Nanobody substitutions against a stress-response A/B barrel protein

The target is a stress-response A/B barrel domain-containing protein from the Terrabacteria group.

Target sequence: MLRHVVMFGWKPEVPAEKVREIEDAFRALPARIPQVAAFEWGTDVSVQGFSRGFTHCFVVSFASEADRDGYQAHPDHQAFIALSRPNVAQLLTFDYFTTT

Starting nanobody, numbered sequentially along the chain: QVQLVESGGGLVQPGGSLRLSCVASGFTGSSYLLNWFRQAPGKEREFVAGVDVDRSKTYYADSVKGRFTVSRDDAKNTVYLQMNSLKPEDTGVYYCKRFLRRSGRFLWGQGTQVTVSS

The two are predicted to dock like this:
């Protein structure tokens, strides 16, 4: 299983309503793309203070790299980038294959 | 044990209407993502319509917007697809897809055939 981890920290001026719009869009996106095998997300609830300004984490899982590449090339994914990217102060992506 | 069963497909003339149902059984929890896909012969599955239950939002592919409506009956654990003004290009096998919160995976039904022809 390939895990595609995406973390966001928002620009200070971005209102809560815009963040919700982006959440709604990302929640719907993996479900609309048949190549996605699994999905989860959440907001930071850590207490140690090491989140570095990231507040949101999304994990999209694929059976293969080809499925991930198809997801990223999908027009709905491109539309999501256009919606989300202007509001993002920090972006982290991290892709790994599960070991177990 | 956990199943999605689509029904309500059939043969219809252009301009006609059909109502598809997707009944979930064996679920112990809810899903917040309830989607319809279709697959025409020789083509890949494509998204048609869906609902995010937790956000009370519906989504439609451009090709069906204004003609198709998603609705649900939570008491019956059923989601519906009302298809109006049907066109020959709407022909295909229609599948429902649900998100499984517990596993983070998606469940597909077996599909129901819709044929739109003269």
């Amino acid at each position: 299983m390939l895990r595609h981890v995406v973390m966001f920290g928002w620009k200070p001026e971005v209102p809560a309503e815009k963040v919700r719009e982006i959440e709604d869009a990302f929640r719907a996106l993996p479900a609309r793309i048949p190549q996605v095998a699994a999905f989860e997300w959440g907001t930071d609830v850590s207490v140690q203070g090491f989140s570095r300004g990231f507040t949101h984490c999304f994990v999209v899982s694929f059976a293969s790299e080809a499925d991930r590449d198809g997801y990223q090339a999908h027009p709905d994914h491109q539309a999501f980038i256009a919606l989300s990217r202007p509001n993002v102060a920090q972006l982290l992506t991290f892709d790994y294959f599960t070991t177990t | 044990q956990v199943q999605l069963v689509e029904s309500g497909g059939g043969l219809v003339q252009p301009g006609g209407s059909l109502r598809l149902s997707c009944v979930a059984s064996g679920f112990t929890g809810s899903s917040y993502l309830l989607n319809w896909f279709r697959q025409a012969p020789g083509k890949e599955r494509e998204f048609v319509a869906g609902v995010d239950v937790d956000r009370s939002k519906t989504y439609y592919a451009d090709s069906v917007k204004g003609r198709f409506t998603v609705s649900r009956d939570d008491a019956k654990n059923t989601v519906y697809l009302q298809m109006n003004s049907l066109k020959p290009e709407d022909t295909g096998v229609y599948y429902c897809k649900r998100f499984l919160r517990r596993s983070g995976r998606f469940l597909w039904g077996q599909g129901t055939q819709v044929t739109v022809s003269s």

All structures and outcomes here come from computation, and none has been measured by experiment.

Suppose the budget covers only candidates predicted to improve binding. Does the pair K57I and G104S qualify? It does; predicted binding goes up. Position 57 in CDR2 makes no lasting contact as lysine or isoleucine, and serine 104 in CDR3 keeps the glycine's backbone hydrogen bond to target F39. Binder N35 gains contact with target A31, while binder K97 and F106 lose theirs. These shifts do not clearly explain the gain. This candidate becomes the reference, the design on which further substitutions are made.

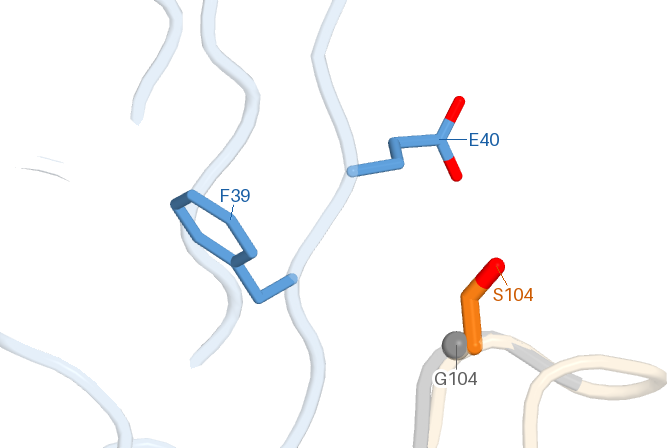
G104S beside target F39 and E40, with the old side chain gray, the new one orange and target residues blue. Only one of the repeated predictions is pictured each time, with dashes for its possible hydrogen bonds; a bond that most other predictions lack is treated as absent in the text.

Is the candidate with Y32R and S104T predicted to bind less well than the reference? Yes, far less well, with no reliable placement on the target. Binder Y32 in CDR1 rested against target R27 and F39, so an arginine there may be repelled by R27. The threonine branches next to a backbone hydrogen bond and could also contribute.

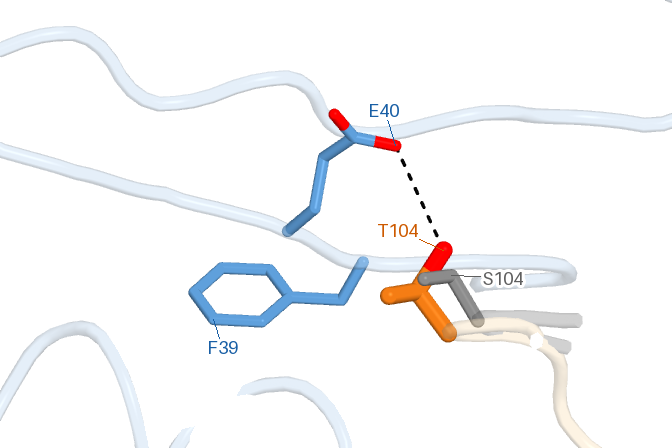
S104T beside target F39 and E40.

If K97W and F106L were made, would you expect a stronger or weaker binder? Much weaker, and the model finds no convincing complex. In CDR3, K97 donated a hydrogen bond to the backbone of target P30, and F106 covered target P30, V36 and A38. Bulky tryptophan may not fit where the slender lysine did, and leucine offers less surface than phenylalanine.

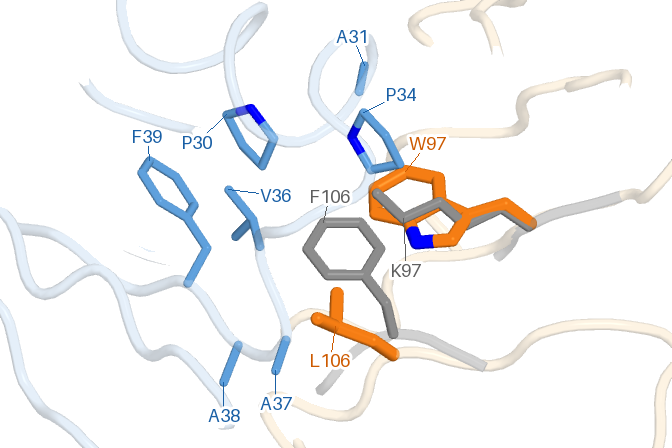
F106L and K97W, laid onto the earlier pose, near target P30, A31, P34 and V36 to F39.

Would F99R with F106L earn a place in the budget? It wouldn't; predicted binding drops sharply and the docking becomes uncertain. Binder F99 lay against target F39, so this pair puts a charge at one hydrophobic contact while shrinking another. F106L has now appeared in two large losses, but never alone.

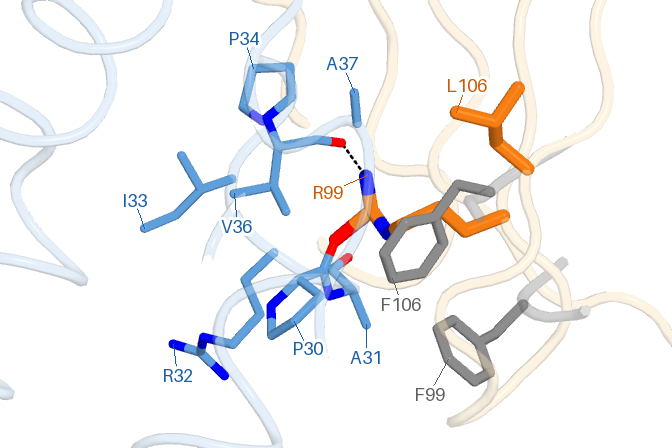
F106L and F99R near target P30 to P34, V36 and A37.

Does the model have F99L with R105L binding less well than the reference? No, it binds far better. Leucine 99 keeps the contact with target F39. Binder R105 sat close to the like-charged target R3, whereas leucine only brushes target M1, A37 and A38. Relief of that repulsion is a plausible cause, though a better fit at 99 may also count. Binder I57 now meets target D24, and binder D54 loses its salt bridge to target R27. Both leucines enter the reference.

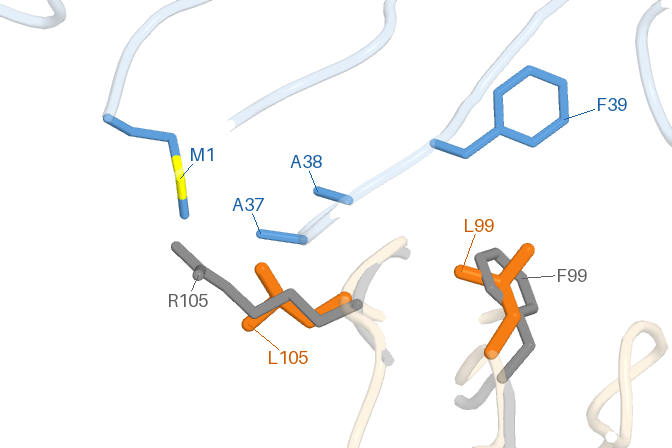
R105L and F99L beside target M1, A37, A38 and F39.

Would R55E with L105W make a stronger or weaker binder in the prediction? Much weaker, with no dependable binding position. R55 in CDR2 formed salt bridges to target E23 and D24, despite lying near target R20 and R27. Glutamate would probably turn that attraction into repulsion, and tryptophan adds considerable bulk at 105.

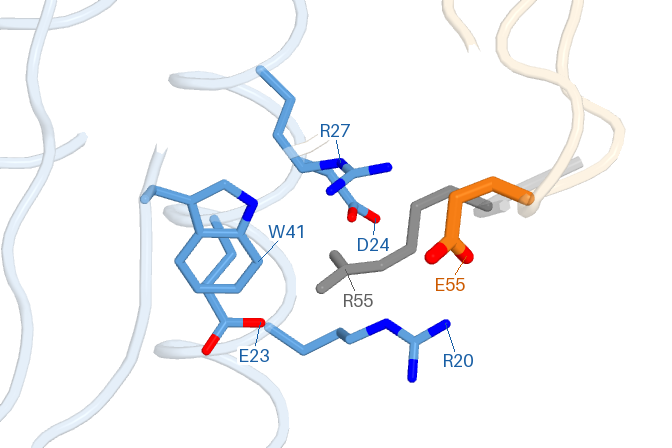
R55E, laid onto the earlier pose, among target R20, E23, D24, R27 and W41.

Are L33F and L105F worth funding? They aren't; predicted binding goes down. Both rings add contact: binder F33 reaches beyond target A31 to R27 and F39, and F105 settles against target M1 and A38. Meanwhile, binder F47 loses target A31, and binder K97 loses its bond to the backbone of target P34. The larger side chains may disturb the fit around them.

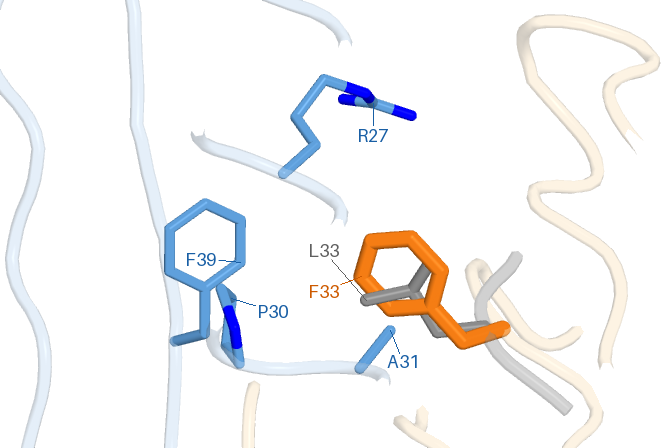
L33F beside target R27, P30, A31 and F39.

Is Y59G with S104T expected to bind less well than the reference? Yes, less well. Y59 in CDR2 lay on A28 of the target helix, and glycine merely grazes target R32. Threonine 104 keeps the backbone bond to target F39 and adds contact with E40, while binder K97 trades its bonds to target P34 and V36 for one to P30. The missing tyrosine ring is a likely cost, though it is not tested separately.

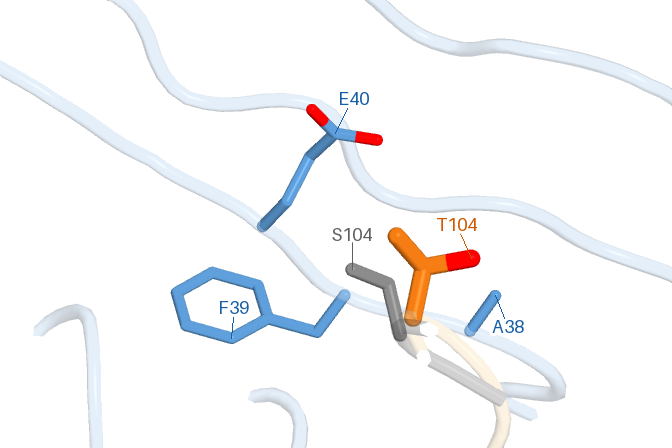
S104T beside target A38, F39 and E40.

With I57K and F106M, would you call the modelled binder stronger or weaker? Weaker. The restored lysine forms a salt bridge with target D24, where isoleucine simply touched it. Methionine 106 retains target P30, V36 and the backbone bond to A37, but gives up A38. The new charge pair may be too exposed to water to make up for the lost packing.

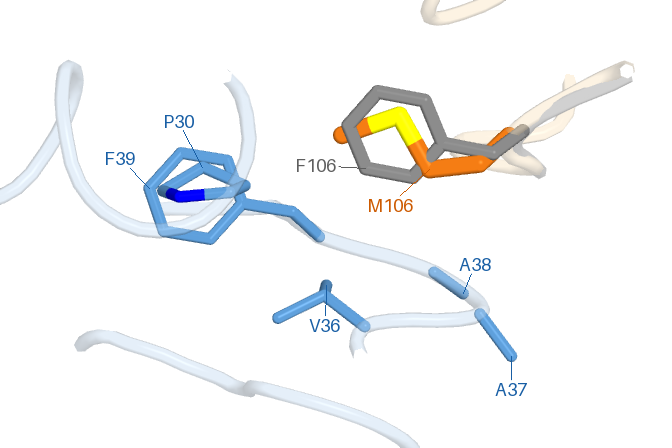
F106M beside target P30 and V36 to F39.

Does R55H with S104N merit the expense? It doesn't; predicted binding falls a long way. Histidine 55 hydrogen-bonds to target R27 but lacks the arginine's salt bridges to E23 and D24. Asparagine 104 keeps the backbone bond to target F39 and adds a hydrogen bond to E40. The lost salt bridges seem the likeliest explanation, since histidine is shorter and mostly uncharged.

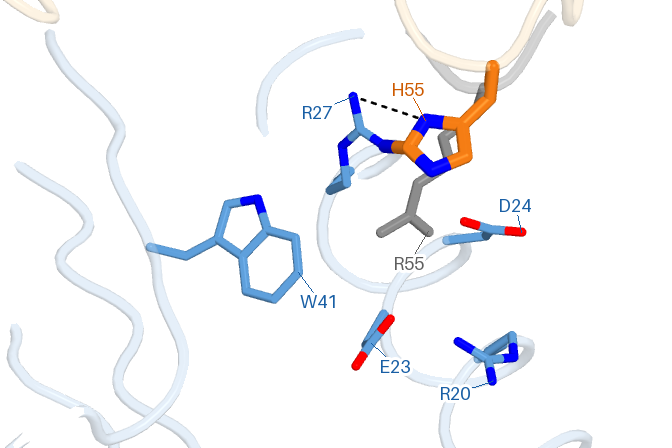
R55H among target R20, E23, D24, R27 and W41.

Do N35Y and R55Y leave predicted binding below the reference? Yes, far below, and no trustworthy complex emerges. Binder N35 sat against target A31, where a tyrosine may lack room. Tyrosine at 55 also has no positive charge to offer target E23 and D24.

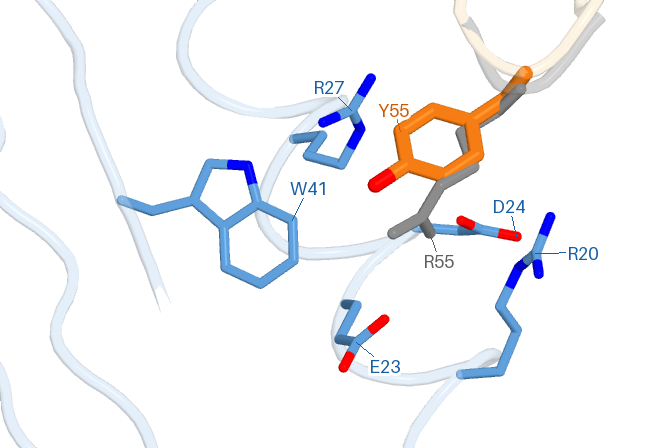
R55Y, laid onto the earlier pose, among target R20, E23, D24, R27 and W41.

If R55A and F106Y were made, would the computed binding be stronger or weaker? Much weaker, again without a settled pose. Alanine cannot reach the target's acidic pair, and tyrosine brings a hydroxyl to the nonpolar patch of target P30, V36, A37 and A38. Either could hurt, but every replacement of R55 so far has accompanied a large loss.

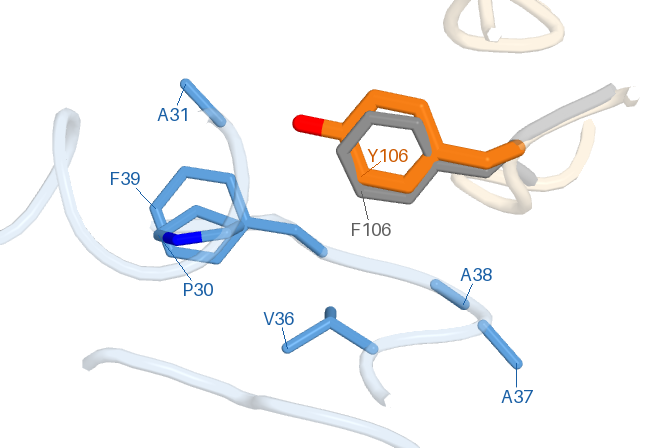
F106Y, laid onto the earlier pose, near target P30, A31 and V36 to F39.

Is there a case for spending on D54T with L99F? There isn't; predicted binding plunges, and the nanobody docks differently. Residue 54 in CDR2 goes from skimming target R27 to hydrogen-bonding with R32, and residue 99 leaves target F39 for P30 and A31. Phenylalanine 99 suited the original pose in earlier designs, so its ring alone is unlikely to explain the move; losing the charge at 54 may matter.

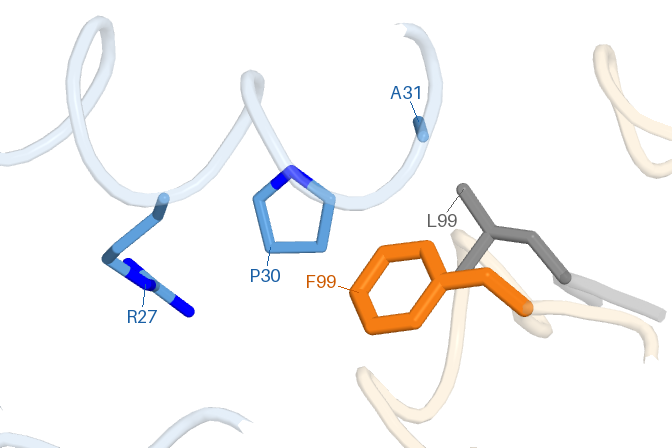
L99F near target R27, P30 and A31, with the old binder laid onto the new pose.

Is the candidate with Y32I and S103T predicted to bind less well than the reference? No, it binds better. Isoleucine 32 makes only glancing contact with target R27, where tyrosine packed, and position 103 in CDR3 has no persistent contact before or after. The benefit may be indirect: binder D54 regains its salt bridge to R27, binder L33 reaches target P30, and binder R55 meets target W41. This candidate becomes the reference.

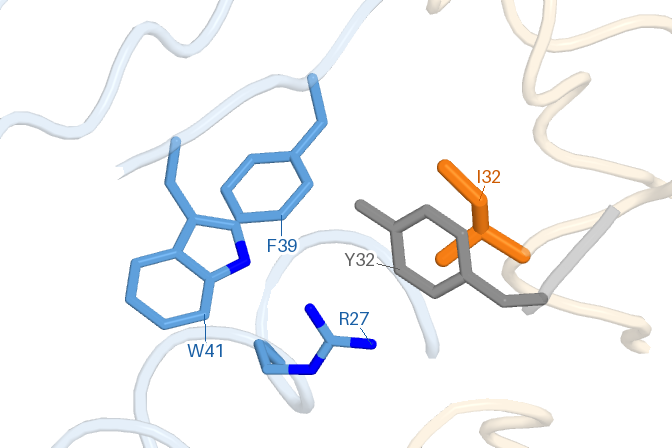
Y32I beside target R27, F39 and W41.

Would you expect Y59M with F106I to be stronger or weaker? Neither; predicted binding is comparable to before. Methionine 59 covers target A28 and A31 as tyrosine did. Isoleucine 106 loses target P30 and A38 but holds V36, A37 and the backbone bond to A37. Aromatic rings therefore seem dispensable in this combination, although the contacts do not say why isoleucine fares better here than leucine or methionine did in other pairs. The reference is unchanged.

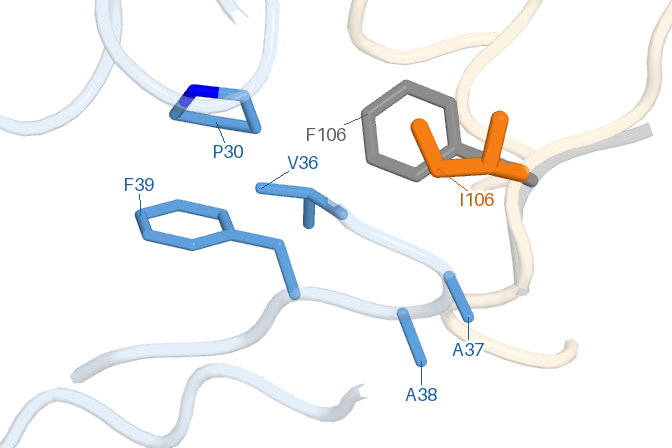
F106I beside target P30 and V36 to F39.

Do S104R and F106K qualify for the budget? They don't; predicted binding falls steeply and the model cannot place the nanobody with confidence. Both positions made backbone bonds along the target strand, at F39 and A37. Lysine 106 would probably bury a charge in a hydrophobic patch, and target E40 nearby is apparently not enough for arginine 104 to compensate.

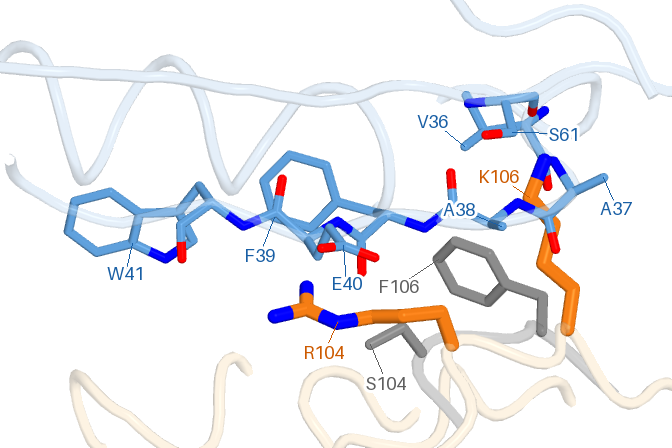
F106K and S104R, laid onto the earlier pose, near target V36 to W41 and S61.

Does D54E with L99I bind less well in the model? Yes, far less well, and in a different pose. Residue 54 exchanges its salt bridge to target R27 for one to R32, and residue 99 moves from target F39 to P30 and A31. Charge and hydrophobicity are conserved, so the glutamate's extra length or the isoleucine's branching may be responsible.

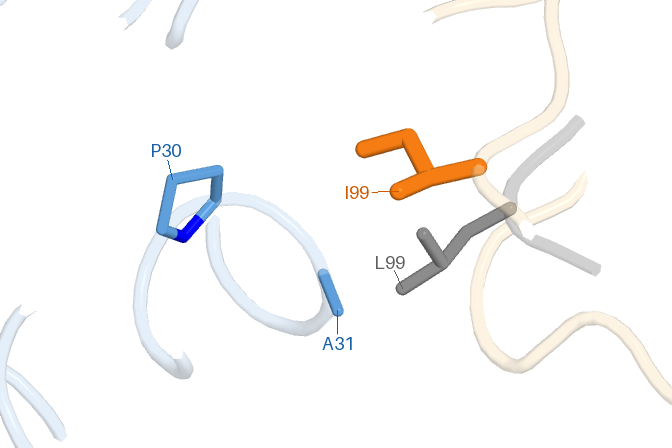
L99I near target P30 and A31, with the old binder laid onto the new pose.

If N35S and L99H were made, would the predicted binder be stronger or weaker? Neither; it is about level with the reference, which stays. Serine 35 hydrogen-bonds to the backbone of target A31, and histidine 99 to that of target F39. In both places a polar bond replaces packing, and the exchange seems roughly even.

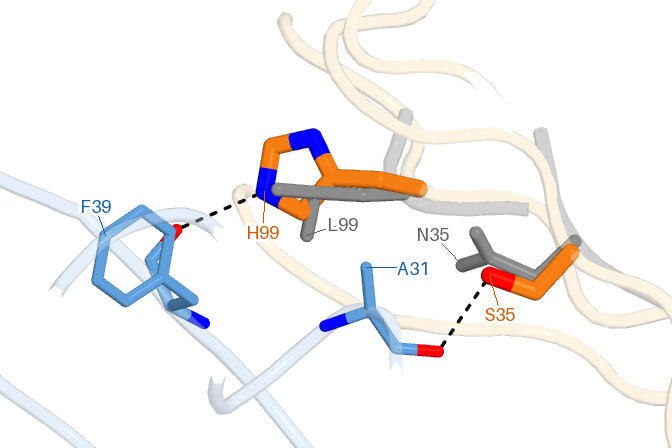
N35S and L99H beside target A31 and F39.

Would I57S with S104A justify its cost? It wouldn't; predicted binding declines. Serine 57 loses the isoleucine's contact with target D24, while alanine 104 keeps the backbone bond to target F39 and touches E40. The salt bridge from binder D54 to target R27 and the contact of binder R55 with target W41 also vanish, suggesting a looser hold by CDR2.

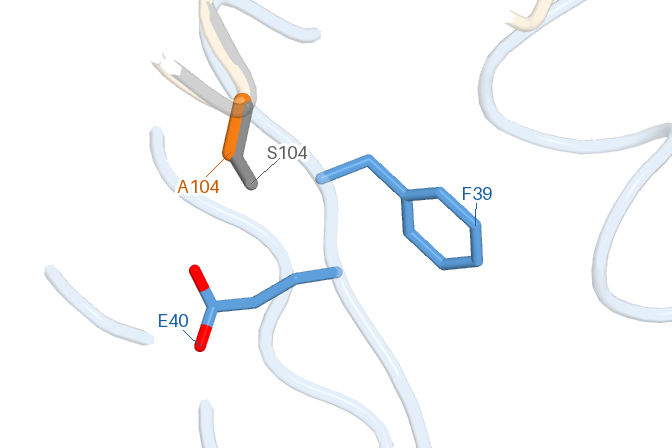
S104A beside target F39 and E40.

The best design carries Y32I, K57I, F99L, S103T, G104S and R105L. It has a confidently modelled interface and is predicted to bind far better than the starting nanobody.

Final sequence: QVQLVESGGGLVQPGGSLRLSCVASGFTGSSILLNWFRQAPGKEREFVAGVDVDRSITYYADSVKGRFTVSRDDAKNTVYLQMNSLKPEDTGVYYCKRLLRRTSLFLWGQGTQVTVSS

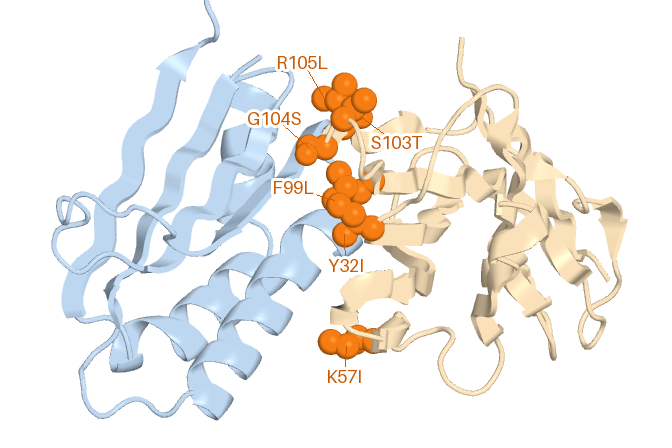
The final complex, with the target pale blue, the binder pale orange and side chains that differ from the start as orange spheres.

On the target helix, the predictions favor matched charges: binder R55 for target E23 and D24, and binder D52 and D54 for target R27. Binder I57 adds packing on target D24. From target A28 to P34, they favor a largely hydrophobic cover of binder L33, Y59 and the framework residues F37, F47 and W108, with a compact residue at 35 and K97 bonding to the target's loop backbone.

Along the target strand, they favor backbone bonds from binder 104 and 106 to target F39 and A37. Serine suits 104, phenylalanine suits 106 with isoleucine tolerated in one pair, and leucine suits 105 and 99, where histidine is also tolerated in one pair.

Because substitutions came in pairs, individual blame remains an inference. Still, the predictions argue against replacing R55 or D54, stripping the side chain from 59, adding bulky rings at 33, 35, 97 or 105, and placing positive charge at 32, 99 or 104 to 106.